# Sequence variants of an antibody Fv modelled against a Sphingomonas nucleoside diphosphate kinase regulator

The starting design was an antibody Fv that sat, mainly through its VH loops, against strands of the nucleoside diphosphate kinase regulator from Sphingomonas. All structures and effects described here were predicted by modelling, and none was tested in the laboratory.

Target sequence: MYEVLTGGGERPPLHLGERESDLVSNLAVRAEHRQPLVAAMLLAEIDRAEIHDDANLPGDVVTLGATVKFVDERTARLRTVTLVLPGDANISLGRISILTPIGAALYGLSAGQTIDWPDRTGEQRRIRILAVEQPVRT

Starting Fv: VH: QVQLQQWGAGLLKPSETLSLTCAVYGGSISNQVWSWIRQPPGKGLEWIGEIYVDGFAIYNPSLKSRVTMSVDTSKNQFSLKVSSVTAADTAVYFCARESLTLDAINVWGKGTTVTVSS VL: QSVLTQPPSASGTPGQRVSISCSGSSSNIGSNEVWWYQQLPGTAPKLLIFKNNQRPSGVPDRFSGSKSGTSASLAISGLRSEDEADYYCAAYDDSEKMIVFGTGTKVTVL

Computed backbone of the complex, before any changes:
């Protein structure tokens, strides 16, 4: 399943915060009945990731609340989105749920990385992370 | 506050290469999008391109064959080169920063006047 | 190659309202958010409006933006002498893969 969804290719390394990834894992488990493919992909990505204390995560890693600029290399279309929990999603405000194919693809990637990821129709997309900005903390 | 300071040669002959540098103060170059915009005398603004920390760049298609941008993270600087200049390249050149959360260019350098002799 | 069309000038007396139109196409204003920039004489542009109608911190609420279809508008209410400047709209163009600027409007305070 995982290799079919990703095309069986090499996956870029992931870096995740411990507390945040625990939250995302629990969310994915609860979503398995409704979104089995996205949940399985997200759980598999978290399982292979290098886990850090959340405070030690590099600032260019896509986390919950981060604003991400990326390019779909097939269409050359630029997108700027903020990665959020499903309850906070709003496409017209650029807020993309982590429980979507693109949201799951972005999670844990860093600026400069490229990933091949299926869209909702199963078509492979190549996405390049161009910039990541963390939410303001404190 | 992020501040931008820019410099480079202001007088060029035709066929020379324009080279400008922009230094970033009060913030890291690694977290944002960096742009160059120019304004010919008495005319409007023309976007030249933008560059990201990994060196990926997007250029105005009409200029793409002559333009190169680069980032030097060790110096917290980014640069513009325009090859084979002509009088049409005479302009004030601005470096700028795009804020991802605003999704807008929100900080500008003071500009560098570049004149290409005829 | 695309450009956003603005009137070349607009004027008003202090306290009046001035509006500046910005006309584009489906590939730019029709599909993307609009920015507005103020350029005082001899200076770099300054962001006035982003995301069609949002003001950055420090921009007074007498500046307002709107967008409808393939057109946008900047309004300056309570016109002051310091508002005398050039104003540019801008938007990303999906077809040309670049930011396109408007032709610019010179606002004169009479």
């Amino acid at each position: 399943m995982y290799e079919v969804l990703t095309g069986g290719g090499e996956r870029p390394p992931l870096h995740l915060g411990e507390r945040e990834s625990d939250l995302v894992s629990n969310l994915a488990v609860r979503a398995e009945h409704r979104q089995p493919l996205v949940a399985a992909m997200l759980l598999a990505e978290i399982d292979r990731a290098e886990i850090h204390d959340d405070a030690n995560l590099p600032g260019d890693v896509v986390t919950l609340g981060a604003t991400v600029k990326f390019v779909d290399e097939r269409t050359a279309r630029l997108r700027t989105v903020t990665l959020v929990l499903p309850g906070d999603a709003n496409i017209s405000l650029g807020r993309i749920s982590i429980l979507t194919p693109i949201g799951a693809a972005l999670y844990g990637l860093s600026a400069g990385q490229t990933i091949d990821w299926p869209d909702r129709t199963g078509e492979q997309r190549r996405i390049r992370i161009l910039a990541v900005e963390q939410p303001v903390r404190t | 506050q992020v501040q931008l300071q820019q410099w480079g040669a202001g007088l060029l002959k035709p066929s020379e290469t324009l080279s400008l540098t922009c230094a970033v103060y009060g913030g890291s170059i690694s977290n944002q999008v960096w742009s160059w915009i120019r304004q010919p005398p008495g005319k409007g603004l023309e976007w030249i391109g933008e560059i990201y920390v990994d060196g990926f760049a997007i250029y105005n298609p009409s200029l793409k064959s002559r333009v190169t941008m680069s980032v030097d993270t060790s110096k917290n600087q980014f640069s513009l080169k325009v090859s084979s200049v002509t009088a049409a390249d005479t302009a004030v050149y601005f470096c700028a920063r795009e804020s991802l959360t605003l999704d807008a260019i929100n900080v500008w350098g003071k500009g560098t006047t570049v004149t290409v002799s005829s | 190659q695309s450009v956003l069309t603005q009137p070349p000038s607009a004027s008003g007396t202090p306290g009046q309202r001035v509006s500046i139109s910005c006309s584009g196409s489906s590939s730019n204003i029709g599909s993307n958010e609009v920015w507005w920039y103020q350029q005082l004489p001899g200076t770099a542009p300054k962001l006035l409006i982003f995301k069609n109608n949002q003001r950055p911190s420090g921009v007074p609420d007498r500046f307002s933006g709107s967008k409808s279809g393939t057109s946008a508008s900047l309004a300056i209410s309570g016109l002051r002498s310091e508002d005398e400047a050039d104003y540019y709209c801008a938007a990303y163009d999906d077809s040309e893969k670049m930011i396109v600027f408007g032709t610019g409007t010179k606002v004169t305070v009479l």

Numbering is sequential along each chain, and residues without a VH or VL prefix belong to the target. In CDR-H3, VH L100 lay against T67 and A131 to E133, while the backbones of VH L100 and VH T101 hydrogen-bonded to E133. VH Q32 also bonded to this glutamate. K69 was engaged by VH E50, VH Y52 and VH E98, and R128 by VH D54 and VH F56. The VL contacts ran from CDR-L3 to A76, R77 and L78. Each step was compared with the template, the best design up to that point.

Step 1. VH Q32Y with VH T101I was predicted to strengthen binding. In CDR-H1, the tyrosine packed against E133 where the glutamine had made a hydrogen bond. The isoleucine kept the threonine's packing and backbone bond to E133. VH S99 gained a hydrogen bond to that glutamate, while the VH E98 salt bridge to K69 and contacts with L78 and T80 were lost. Larger, less polar side chains may have fitted better around E133, though neither mutation could be credited alone. Both were carried forward.

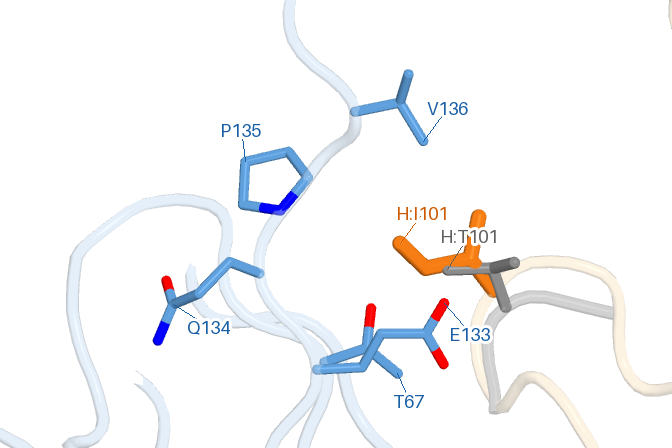
VH T101I is shown beside target T67 and E133 to V136, with the old side chain in gray, the new one in orange and target residues in blue. These views use one predicted model apiece and draw its polar contacts as dashes; some don't hold up in repeat predictions, and the text doesn't count them.

Step 2. The combination of VH Y32T and VH I101R was computed to be unfavorable. Both positions stopped packing against E133, and the short threonine only grazed A131. The backbone bond from VH position 101 survived and VH E98 regained K69, but VH S99 lost its bond to E133. Looser coverage of this glutamate was a plausible cause, and the template was kept.

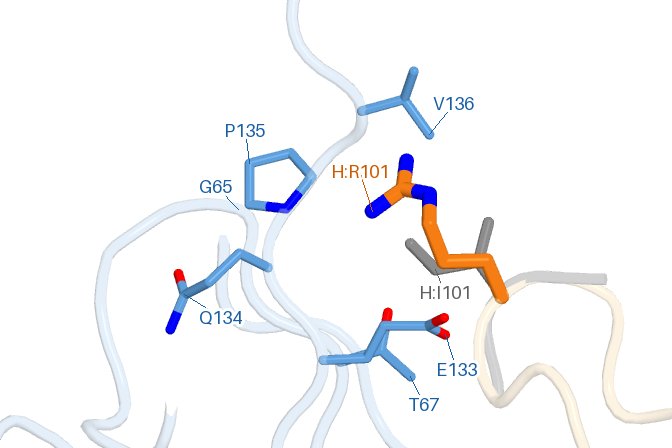
VH I101R is shown with target G65, T67 and E133 to V136.

Step 3. On its own, VH I101Q was predicted to weaken binding and was not adopted. Glutamine preserved both the backbone hydrogen bond and the packing with E133, so the contacts did not explain the difference. The position may have preferred a branched, nonpolar side chain to a flexible amide, which is costlier to remove from water.

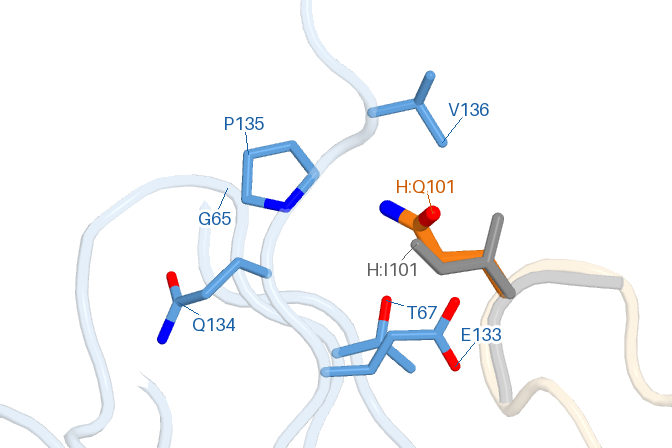
VH I101Q appears alongside target G65, T67 and E133 to V136.

Step 4. Pairing VH F56L with VH I101P was computed to be strongly unfavorable. In the template, VH F56 rested on R128 and L130 and VH I101 on E133, but the variant could not be placed reliably on the target. Proline lacks an amide hydrogen and restricts the backbone, so it may have disrupted the main-chain bonding to E133. A cost from the leucine could not be excluded, and both mutations were dropped.

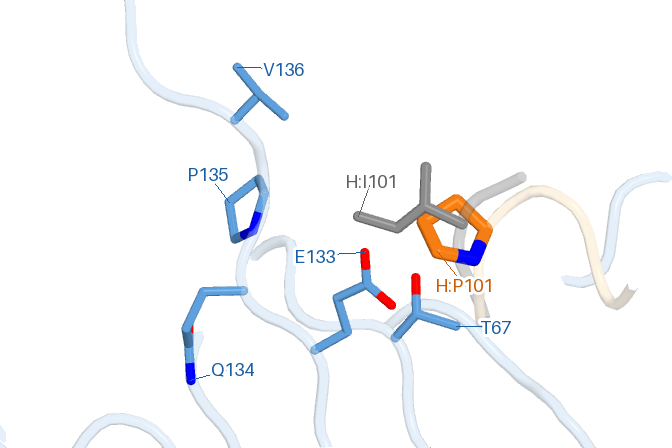
The site of VH I101P is shown with target T67 and E133 to V136.

Step 5. Weaker binding was predicted for VH N31T together with VH I101T. VH T31 packed against G59 and D60, which the asparagine had only brushed. VH T101 kept the isoleucine's contacts and added a hydrogen bond to E133. These gains did not account for the outcome, although it agreed with step 3 in suggesting a cost for polarity at VH position 101. The template was unchanged.

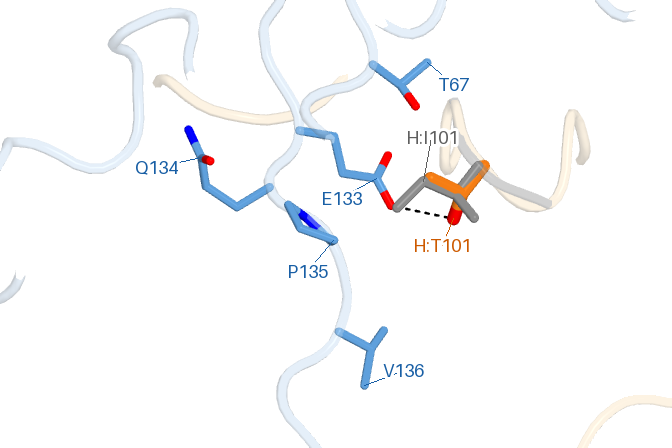
VH I101T is drawn next to target T67 and E133 to V136.

Step 6. The single mutation VH S30R was computed to be favorable. Serine had made only marginal contact with D60 and A111, whereas arginine packed against D60 and formed a salt bridge with it. Next to it, VH N31 gained hydrogen bonds to the backbones of G59 and V132, while VH Y52 lost contact with A131. A long, positively charged side chain probably suited this acidic target loop, and the variant became the template.

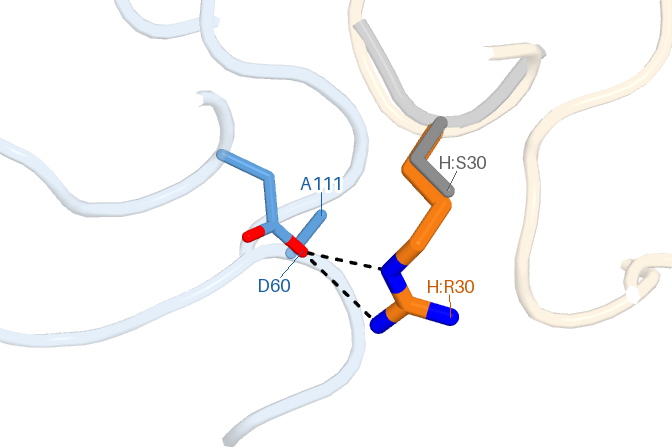
VH S30R is shown with target D60 and A111.

Step 7. VH I101R, this time alone, was predicted to weaken binding. Arginine kept the backbone bond to E133 and added a salt bridge, but it packed against V136 where isoleucine had packed against E133. The charge pair apparently did not repay the loss of the nonpolar side chain, perhaps because of the cost of desolvating and ordering an arginine. VH I101 was retained.

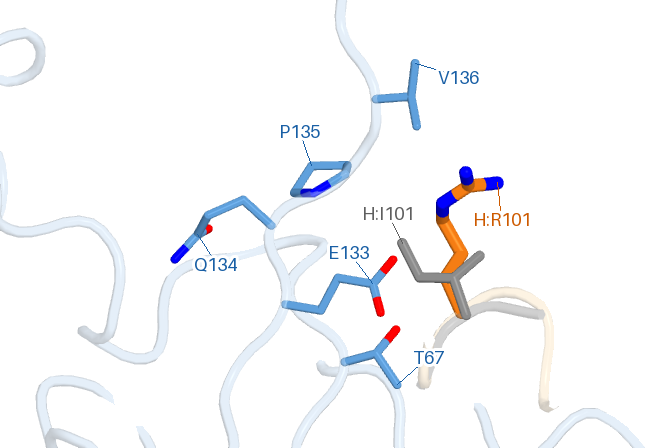
VH I101R is seen with target T67 and E133 to V136.

Step 8. Together, VH N31T and VH F56S were predicted to strengthen binding. The threonine packed against G59 and D60, replacing the asparagine's bonds to the target backbone. In CDR-H2, serine exchanged the phenylalanine's contact with L130 for a hydrogen bond to R128, which is well suited to a hydroxyl partner. VH L100 lost its contact with V132. Both mutations entered the template, though their contributions were not separated. The result also hinted that VH I101T had been the liability in step 5.

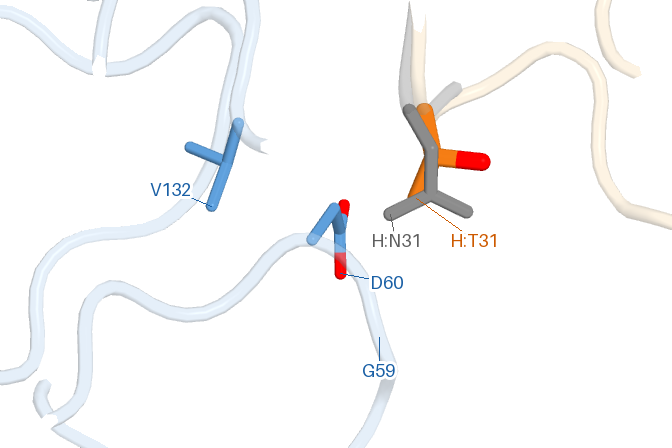
VH N31T is shown with target G59, D60 and V132.

Step 9. A large loss of binding was predicted for VH L100W. Leucine had fitted against T67, V68, K69, A131 and E133 while its backbone bonded to E133. With tryptophan, no dependable arrangement of the complex emerged. The indole was probably too bulky for this site on the strands, and the leucine stayed.

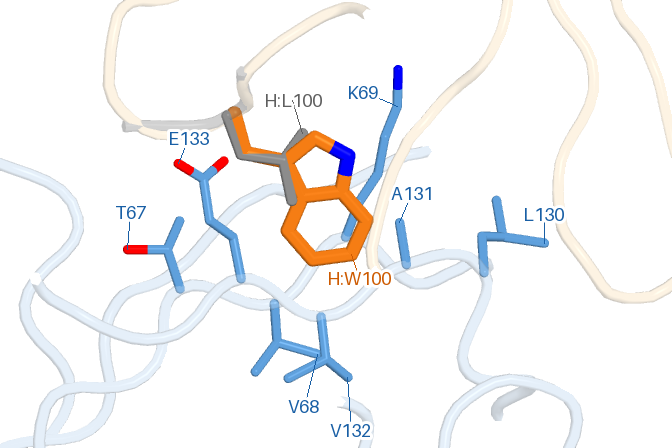
VH L100W is laid onto the template's pose, with target T67 to K69 and L130 to E133.

Step 10. VH Y32I combined with VH S99E was computed to be highly unfavorable and was discarded. Isoleucine lost the tyrosine's packing on E133 and scarcely reached A131, while glutamate lost the serine's hydrogen bond to E133. VH R30 no longer packed on D60, and VH Y52 lost its bond to K69. New salt bridges from VH R97 to E133 and from VH E98 to K69 did not compensate. Placing an acid near E133 while removing the aromatic ring may have unsettled the wider interface.

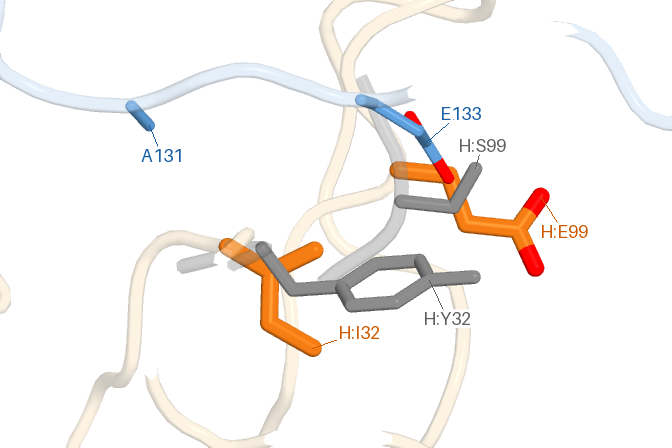
VH Y32I and VH S99E are shown with target A131 and E133.

Step 11. In CDR-L1, VL E33N was computed to be favorable and was carried forward. Neither residue made a persistent contact with the target, so the contacts offered no explanation. Removing a negative charge may have acted indirectly, through longer-range electrostatics or the conformation of nearby loops.

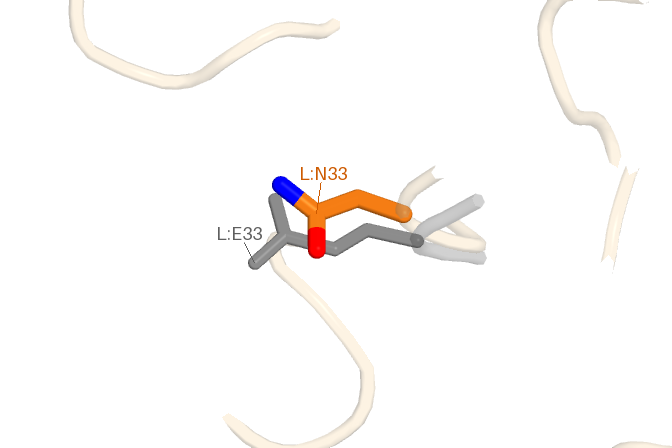
VL E33N is shown with no target residue near enough to be drawn.

Step 12. The pair VH R30Y and VH Y32N was predicted to weaken binding. VH Y30 still lay against D60 but could not form the arginine's salt bridge. VH N32 hydrogen-bonded to E133 in place of the ring's packing, much as the starting glutamine had. Either the lost charge pair or the lost aromatic contact could have been responsible, and neither mutation was kept.

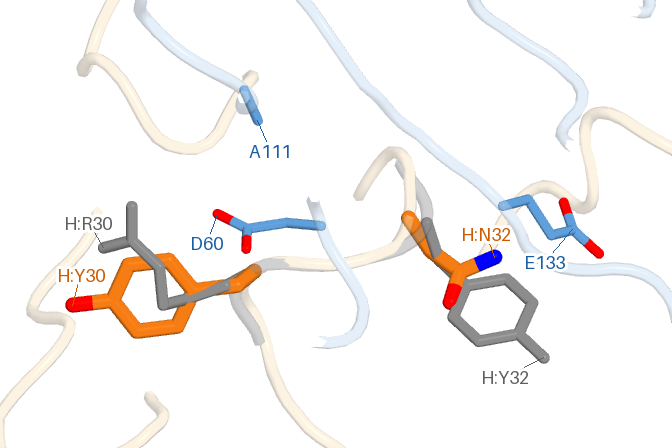
VH R30Y and VH Y32N appear with target D60, A111 and E133.

Step 13. VL E96G was computed to be roughly neutral, and the template stood. This CDR-L3 position had no lasting contact with the target as either glutamate or glycine. Taken with step 11, the result suggested that the effect of removing a VL acid depended on its location or its replacement.

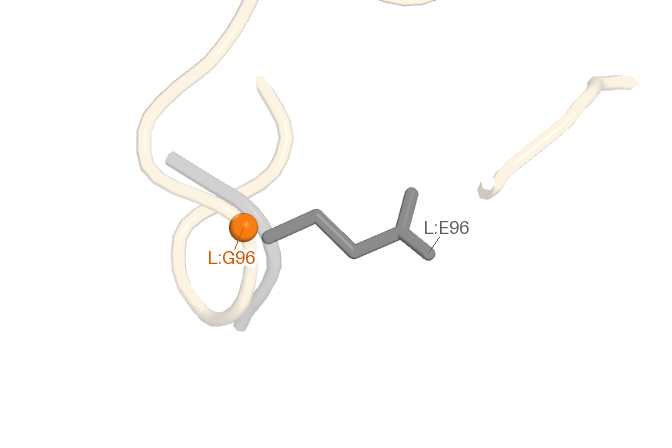
The site of VL E96G is shown, with the target too distant to be drawn.

Step 14. Introducing VH S99Y and VH L100Y was predicted to weaken binding greatly. The serine had bonded to E133 and the leucine had packed across the strands, whereas the variant had no trustworthy placement from which to read contacts. As in step 9, aromatic bulk probably crowded this part of CDR-H3, although the two mutations were not assessed separately. Both were set aside.

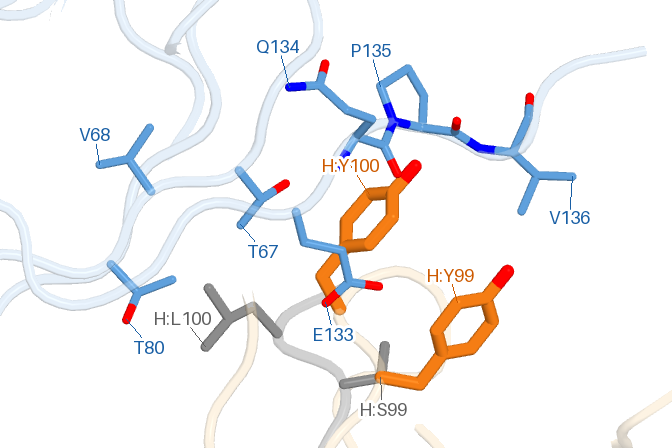
VH S99Y and VH L100Y are laid onto the template's pose, with target T67, V68, T80 and E133 to V136.

Step 15. VH R30E with VH D54L was computed to be strongly unfavorable. The salt bridges to D60 and R128 both disappeared, leaving the glutamate in faint contact with D60 and the leucine skimming A111 and G112. VH T31 also lost its packing on D60, as did VH V53 on A111. Repulsion at D60 and the loss of an acidic partner for R128 were the likely causes. The template was retained.

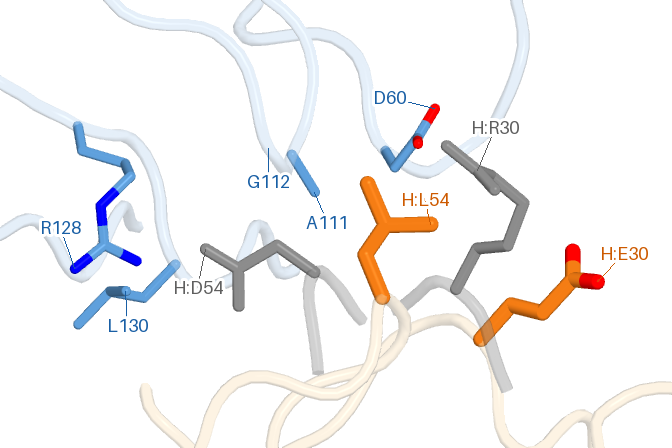
VH R30E and VH D54L are drawn with target D60, A111, G112, R128 and L130.

Step 16. Binding was predicted to weaken with VH D54Y and VH S56I. Tyrosine packed against A111 and G112 and isoleucine against L130, but the salt bridge and hydrogen bond to R128 were lost. So were the contacts of VH V53 with A111 and VH L100 with V68. The new packing seemed a poor substitute for polar recognition of R128, and the mutations were not adopted.

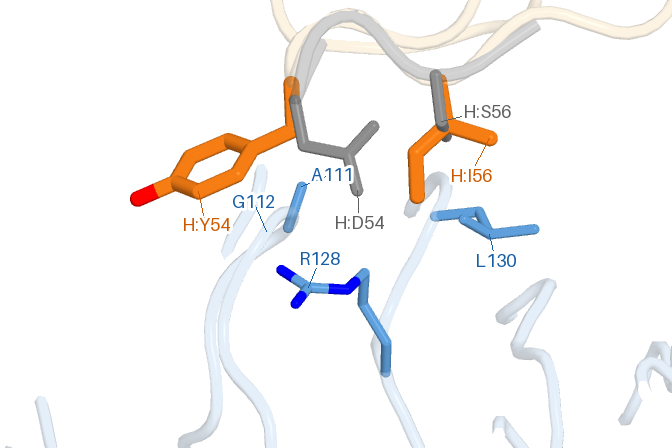
VH D54Y and VH S56I are shown with target A111, G112, R128 and L130.

The best design was the template from step 11, which carried VH S30R, VH N31T, VH Q32Y, VH F56S, VH T101I and VL E33N. It was computed to be far more favorable than the starting design, and its interface was modelled with confidence.

Final Fv: VH: QVQLQQWGAGLLKPSETLSLTCAVYGGSIRTYVWSWIRQPPGKGLEWIGEIYVDGSAIYNPSLKSRVTMSVDTSKNQFSLKVSSVTAADTAVYFCARESLILDAINVWGKGTTVTVSS VL: QSVLTQPPSASGTPGQRVSISCSGSSSNIGSNNVWWYQQLPGTAPKLLIFKNNQRPSGVPDRFSGSKSGTSASLAISGLRSEDEADYYCAAYDDSEKMIVFGTGTKVTVL

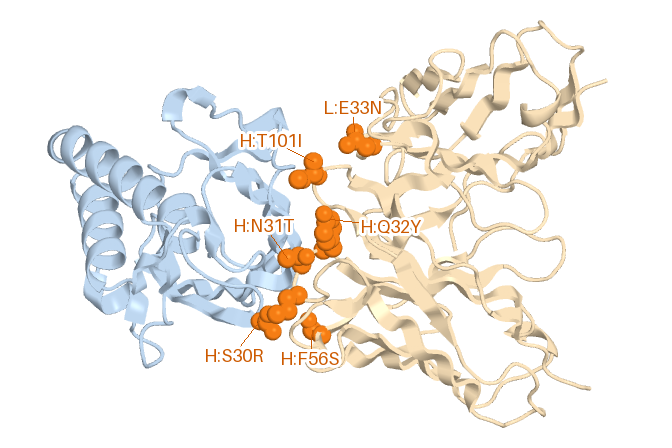
The final complex is shown with the target in pale blue, the Fv in pale orange and the side chains that differ from the start as orange spheres.

Overall, the predictions favored an interface carried by VH, with close packing around E133 and complementary charges at D60, K69 and R128. Around E133 they favored leucine at VH 100 and nonpolar isoleucine at VH 101, both bonding through the backbone. They also favored a small hydroxyl at VH 99 and an aromatic ring at VH 32, though only on the evidence of paired mutations. The D60 loop was best matched by arginine at VH 30, with VH T31 packing beside it. R128 was best served by an acid at VH 54 and a small polar residue at VH 56, again judging from pairs. VH E50 and VH Y52 held K69 but were never varied, and asparagine was preferred to glutamate at VL 33 despite the lack of a stable contact. The predictions argued against large aromatics at VH 100, against proline or polar and charged residues at VH 101, and against giving up the salt bridges to D60 and R128.